# Substitutions in a minibinder against a DUF4926 domain protein

The binder covered a patch of β-strands and adjoining loops on a DUF4926 domain-containing protein from Rhodospirillales. This surface combined valine, alanine and methionine side chains with polar and acidic groups. All structures and binding outcomes described here were predicted by computation, and none came from an experiment.

Target sequence: MQVVYVYQGGRDQALEGEVLELFPGARTLAATPGMQGMTEVTLEFPGGPVPDAVDRLRAMPRIVDAAPGSLGEGA

Starting binder, 76 residues: MERYIEALLEMIRTERYDPLKIWRILNRIYMFIENGGELSGEERREYRRIFLHILKRISPKSLAYEALKYLIEILA

In silico complex, binder last:
Amino acid sequence: MQVVYVYQGGRDQALEGEVLELFPGARTLAATPGMQGMTEVTLEFPGGPVPDAVDRLRAMPRIVDAAPGSLGEGA
Amino acid sequence: MERYIEALLEMIRTERYDPLKIWRILNRIYMFIENGGELSGEERREYRRIFLHILKRISPKSLAYEALKYLIEILA
């Protein structure tokens, strides 16, 4: 399962580390600088679905938005 | 690039706009251009037309709004 989240600012590995601590077993597949000064991060959950991951990511103050990774991811 | 444009066209057809998905697609197109990718004159005109259509139909507060404006200017 993949989830994408976007946060304000250039790449911030400390924030990405905090996210990984909240989701044991998750790993970062990609972190891409984006438009509007944001960073897009793709998480992978190799253990399968984490049903509340998107909601929990959206609740973090620095995270602008999150959604399930879908077709077109990485392309 | 065709699959990104097809996704935007589907949003237009259904009138269901996903701001994060739009933003992600626009970001991919932007990075393609910034890394020296080329769009034909026909592709540039088609993409601008699609972006302008969506811009008129989403909220100015949307995640995607400013990204659409910027790409429209770049593709001019």

Helix 2 of the binder supplied most of the starting interface, running from target V4, V6 and D65–A67 across to target G34, M35 and E40. Helix 4 and the loop before it lay beside target M35 and M38. Each candidate was made from, and compared with, the working design, meaning the best design up to that point. All substitutions were in the binder.

## Helix 2 beside target G34 and M35

N27G removed a side chain from a residue that rested on target G34 and hydrogen-bonded to the backbone of M35. The substitution was predicted to be neutral and was not kept. Glycine only grazed M35, which suggested that the asparagine's contacts had contributed little net benefit.

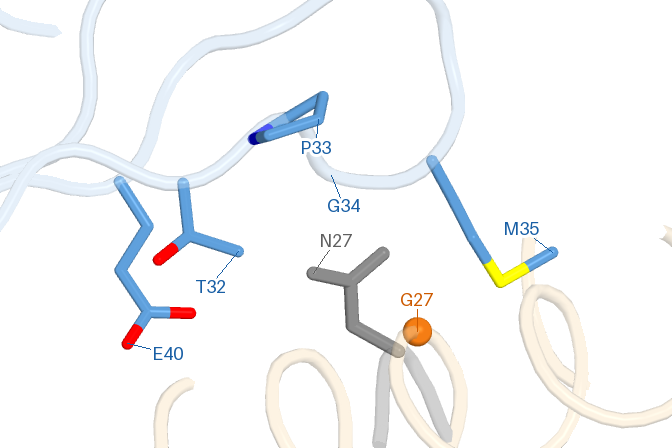
N27G near target G34 and M35, with the old side chain in gray, the new residue in orange and target residues in blue. In every panel, a dashed line is a polar contact in that particular model; the text goes by what most predictions agree on, which may be fewer bonds.

N27D/Y30N changed the same asparagine along with a tyrosine that lay against target M35. Predicted affinity rose, and this candidate became the working design. D27 kept the backbone hydrogen bond and contacted both G34 and M35, while the smaller N30 still reached M35. A closer fit around the methionine may have outweighed placing a negative charge near target E40, although neither substitution could be credited alone.

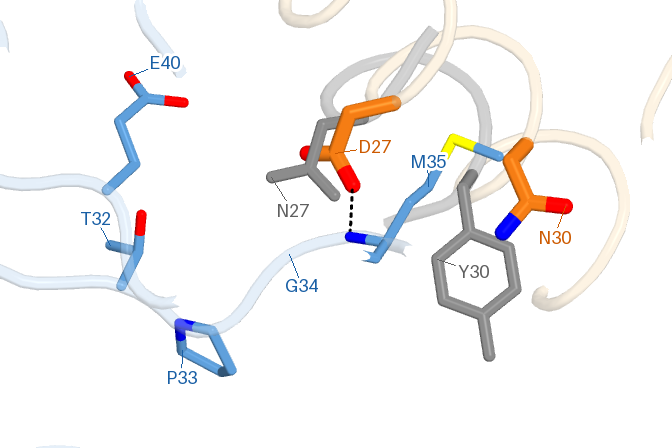
N27D/Y30N with target G34, M35 and E40.

## The strand surface and the edge of helix 4

L20A/L71V shortened two binder leucines. L20 sat against target V4, V6 and D65–A67, whereas L71 only brushed M35. Predicted binding was much weaker, and no reliable bound arrangement emerged. Loss of nonpolar coverage at position 20 was the likelier cause, but L71V could have contributed.

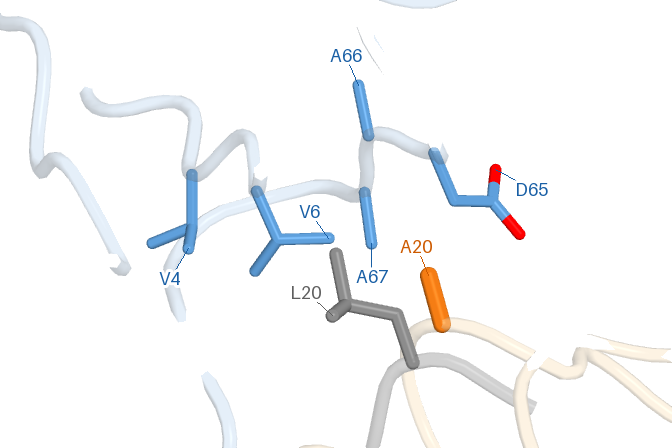
L20A with target V4, V6 and D65–A67.

In R24N/E66M/L71F, the arginine being replaced lay against target V4 and L71 and formed a salt bridge with E40. Binder E66 and L71 had marginal contacts with target Q36 and M35, respectively. Predicted affinity fell sharply, and the binder could not be placed with confidence. Asparagine lacks arginine's reach and charge, a plausible explanation that the accompanying changes left unproven.

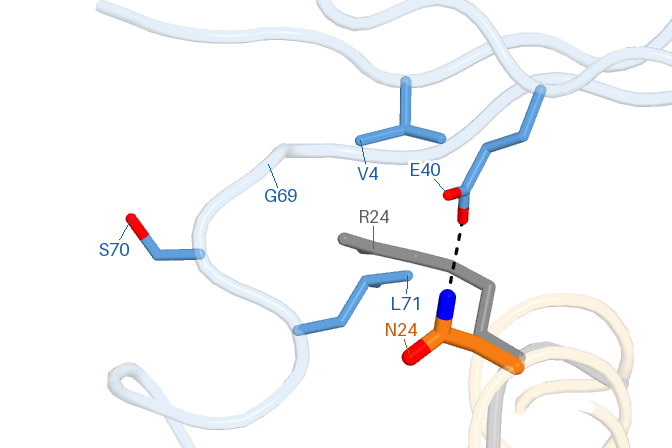
R24N with target V4, E40 and L71.

L26Y put an aromatic ring in place of a leucine that just reached target M35. It was predicted to be deleterious. Y26 made fuller contact with M35 and binder R28 gained contact with target L71, but binder A67 and Y70 both lost M35. The ring appeared to win its contact at the expense of helix 4.

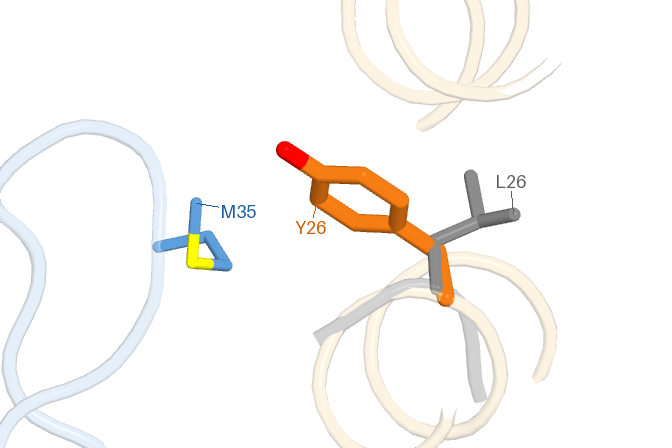
L26Y beside target M35.

E66A trimmed a glutamate at the fringe of target Q36. Predicted affinity was essentially unchanged, and the working design stayed as it was. Alanine retained the same faint contact, so the glutamate's charge seemed to matter little.

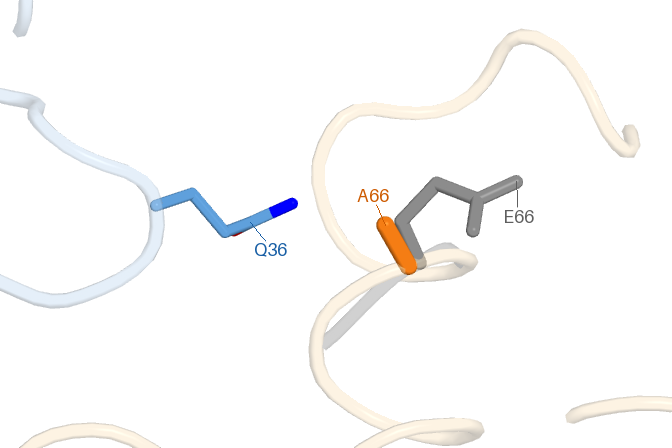
E66A beside target Q36.

## The centre of the interface

W23F/E66Y altered that fringe position together with a tryptophan that spanned target V6, G34, M35, M38 and E40 and hydrogen-bonded to Q36. The pair was expected to hurt severely, and the binding mode became uncertain. Phenylalanine covers less area than tryptophan and has no hydrogen-bond donor in its ring. That made W23F the main suspect, though a bulky residue at 66 was never tested alone.

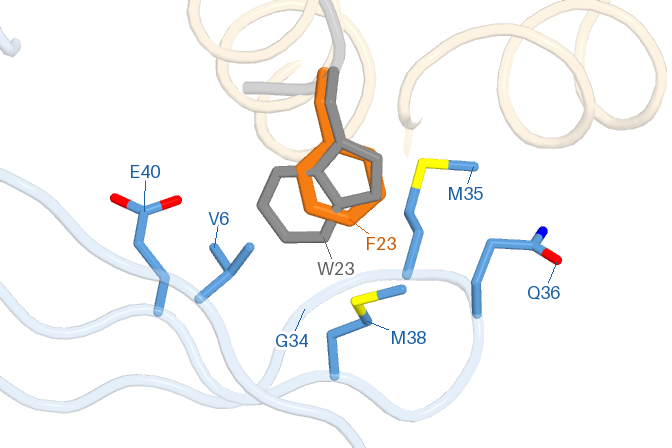
W23F with target V6, G34–Q36, M38 and E40.

R3N/R28W/E66L replaced binder R3, which had no consistent target contact, R28, which formed a salt bridge with target E40, and E66, which skimmed Q36. Predicted binding was far weaker, with no dependable model of the complex. Exchanging the charge at 28 for a large neutral ring may have been responsible, but its effect was not separated from the others.

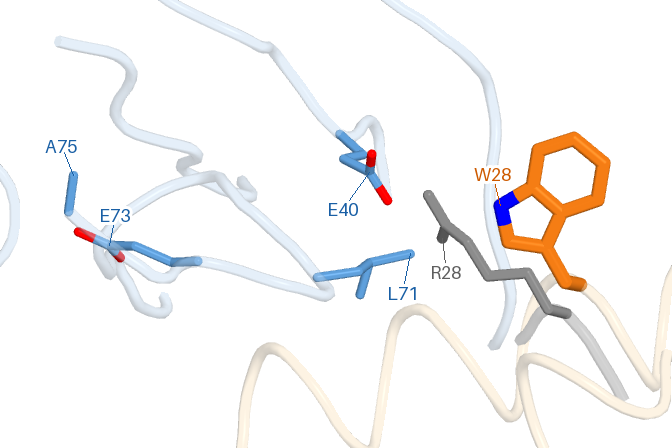
R28W with target E40, L71 and E73.

## Around target M35 and M38

L26A shortened the leucine that lay lightly against target M35. The substitution was predicted to be beneficial and entered the working design. Alanine also touched M35 only lightly, so the contacts did not explain the gain. Together with L26Y, the result suggested that a small side chain here let the surrounding helices settle better around the methionine.

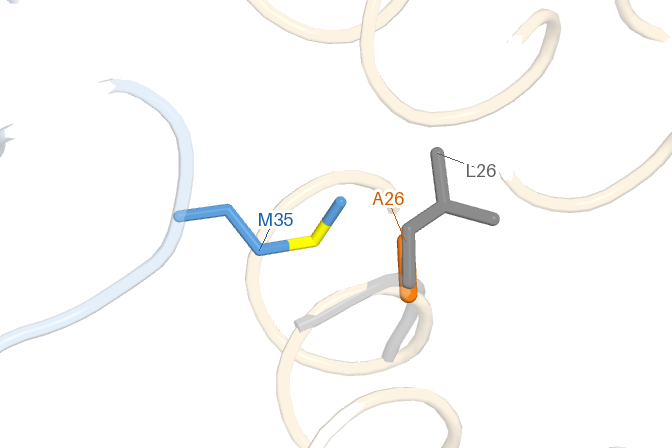
L26A beside target M35.

D18V/L63V/Y70E changed two loop residues and one in helix 4. Binder D18 grazed target A67, L63 by then made only glancing contact with Q36, V64 and D65, and Y70 rested on M35. Predicted affinity rose, and all three substitutions were carried forward. V18 remained peripheral, but V63 fitted against target M38, V64 and D65. E70 kept the M35 contact and hydrogen-bonded to Q36, while binder W23 lost its own bond to that residue. Better nonpolar packing at 63 and the polar pairing at 70 were both plausible contributors.

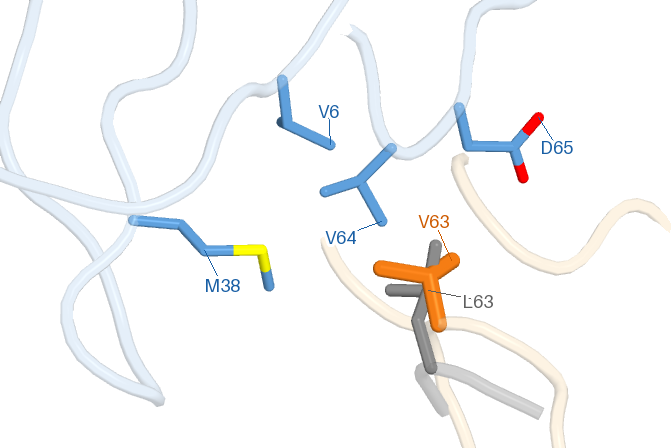
L63V with target M38, V64 and D65.

## Along helix 2 and its flanks

L20Y enlarged the leucine covering target V4, V6 and D65–A67. Predicted affinity dropped steeply. Tyrosine kept those contacts, reached target Y5 and hydrogen-bonded to E40, yet binder W23 lost M38 and R24 lost its packing against V4 and E40. The ring probably crowded its neighbours out of position, so extra contacts at one residue made a poorer interface overall.

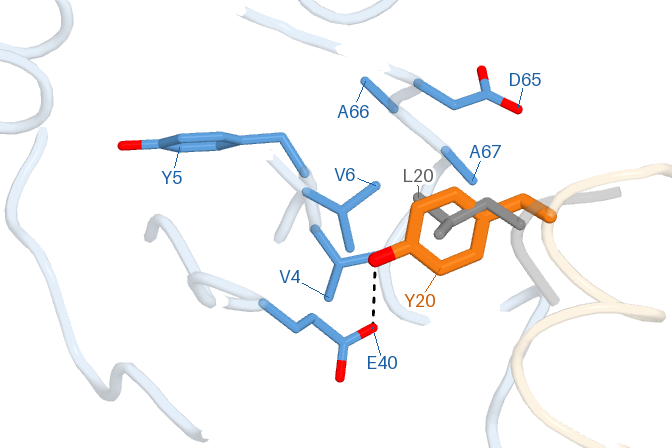
L20Y with target V4–V6, E40 and D65–A67.

D27N/N30Y restored the starting residues at two positions. D27 had contacted target G34 and M35, bonding to the M35 backbone, and N30 had also contacted M35. Predicted binding was weaker. N27 kept the hydrogen bond but lost G34, and Y30 again lay on M35. The D27/N30 pair was thus favoured in this background too, even though the reversal removed the like charge near target E40.

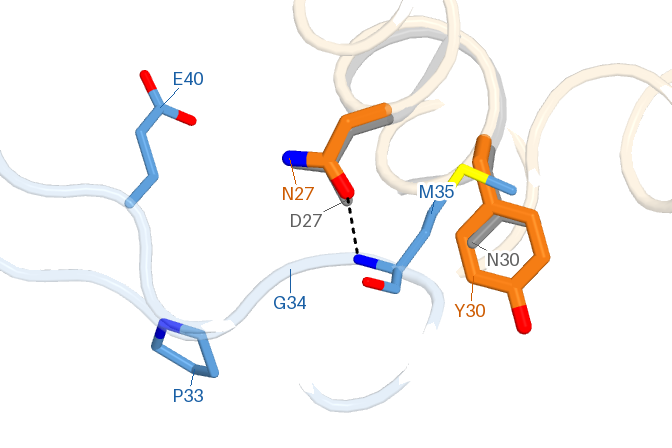
D27N/N30Y with target G34, M35 and E40.

L20F/V63S/E66R replaced the leucine over target V4, V6 and D65–A67, the valine against M38, V64 and D65, and the glutamate bordering Q36. The combination was predicted to be strongly deleterious. F20 added target Y5, S63 traded the valine's packing for a backbone hydrogen bond to Q36, and R66 remained marginal. Binder W23 regained its bond to Q36 but lost contact with E40, and E70 lost its bond to Q36. Excess bulk at 20 and lost nonpolar contact at 63 could each have played a part.

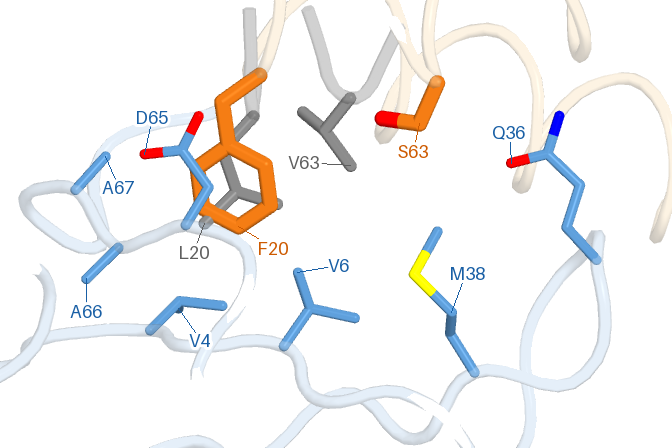
L20F/V63S with target V4, V6, Q36, M38 and D65–A67.

R3Q/A67H changed an arginine that brushed target G72 and a binder alanine that sat against target M35. Predicted affinity fell by a wide margin. Q3 had no persistent target contact, while H67 reached both M35 and Q36. Histidine may have been too large or too polar for the space beside the methionine, although R3Q was not excluded as a cause.

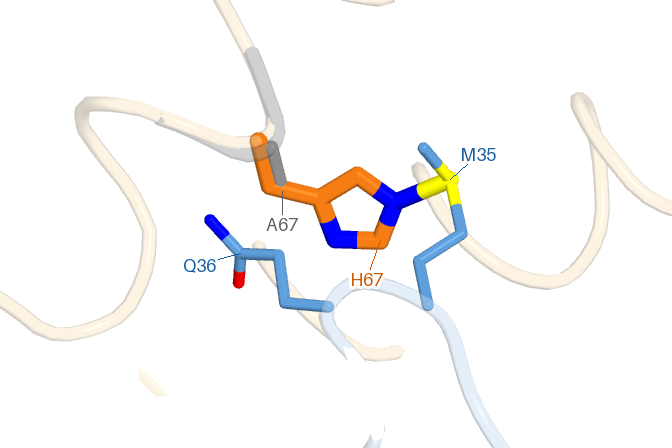
A67H with target M35 and Q36.

## Helix 2 near target E40

R24L/I25V/A26G altered consecutive residues. R24 lay on target V4 and paired with E40, I25 had no regular target contact, and A26 lightly touched M35. The set was expected to hurt greatly, and it yielded no trustworthy binding orientation. Leucine could not form the salt bridge, and valine and glycine both favour helices less than the residues they replaced. Either effect may have mattered.

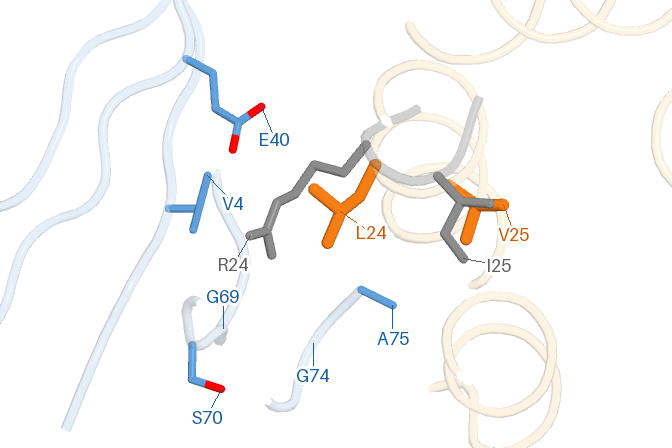
R24L/I25V overlaid on the working design's pose, with target V4 and E40.

R3K/R24A combined a conservative change at the arginine grazing target G72 with truncation of the arginine that engaged V4 and E40. Predicted binding was much weaker. K3 made faint contact with target E73 and A75, and A24 no longer held any stable contact. Because position 3 kept its charge and stayed peripheral, this was the clearest indication that R24 mattered, though still not an isolated test.

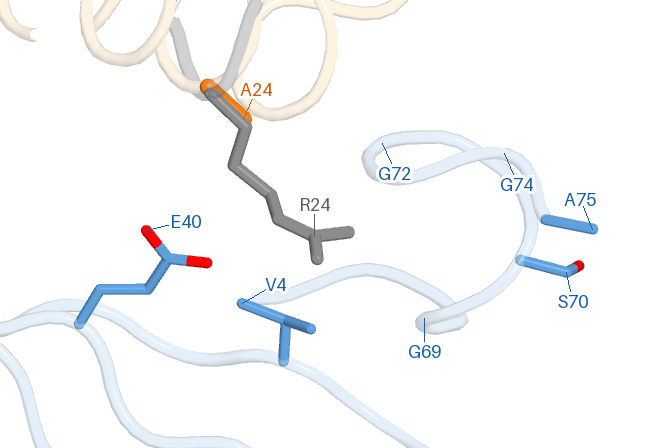
R24A with target V4 and E40.

V18L/D27H replaced a valine just within reach of target A67 and the aspartate that lay on G34 and M35 and bonded to the M35 backbone. Predicted affinity fell markedly. L18 lost the light contact with A67. H27 still touched G34 and M35, but its hydrogen bond moved to the backbone of target P33, and binder R24 gained a salt bridge with target E73. Since glycine had been tolerated at 27, the loss of the original bond seemed an insufficient explanation. Histidine's bulk may have shifted the helix, or V18L may have contributed.

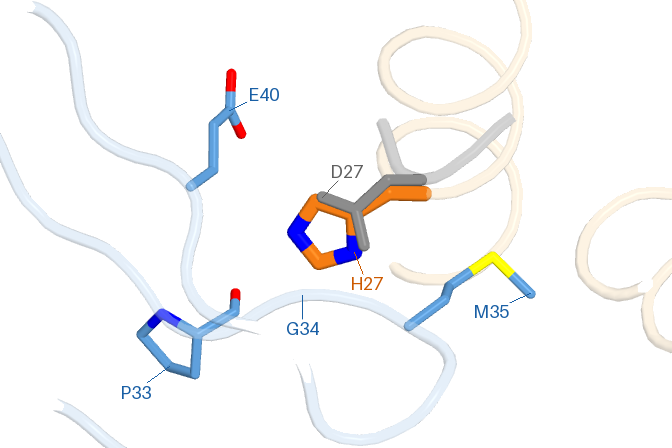
D27H with target P33, G34, M35 and E40.

## What the predictions favour at this surface

The best design overall carried D18V/L26A/N27D/Y30N/L63V/Y70E. Its predicted binding was far stronger than that of the starting binder, and its interface was modelled with confidence.

Final sequence: MERYIEALLEMIRTERYVPLKIWRIADRINMFIENGGELSGEERREYRRIFLHILKRISPKSVAYEALKELIEILA

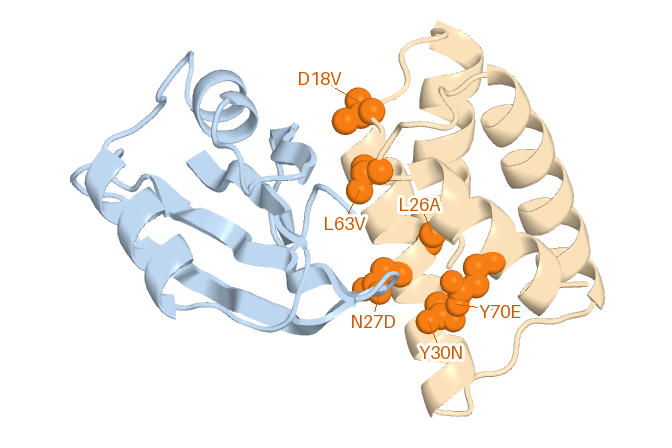
The final complex, with the target in pale blue, the binder in pale orange and side chains that differ from the start as orange spheres.

The predictions favoured a medium-sized aliphatic residue, L20, over target V4, V6 and D65–A67, and the broad ring of W23 between target V6, M35 and M38. They also favoured long, positively charged side chains at binder positions 24 and 28 to pair with target E40. Support for W23, R24 and R28 came from their contacts and from candidates with several substitutions.

Around target M35, the preferred binder residues were compact: alanine at 26 and 67, and aspartate at 27 together with asparagine at 30. A valine at 63 against target M38 and a glutamate at 70 bonded to target Q36 belonged to a favourable set that also included V18. Position 66 accepted either glutamate or alanine.

The clearest things to avoid were tyrosines at binder positions 20 and 26, each of which lowered predicted affinity on its own while adding contacts. Candidates with alanine or phenylalanine at 20, phenylalanine at 23, histidine at 27 or 67, or a neutral residue at 24 or 28 also fared poorly, always alongside other changes. Overall, the predictions favoured side chains sized to fit the nonpolar patch without displacing their neighbours, with both salt bridges to target E40 preserved.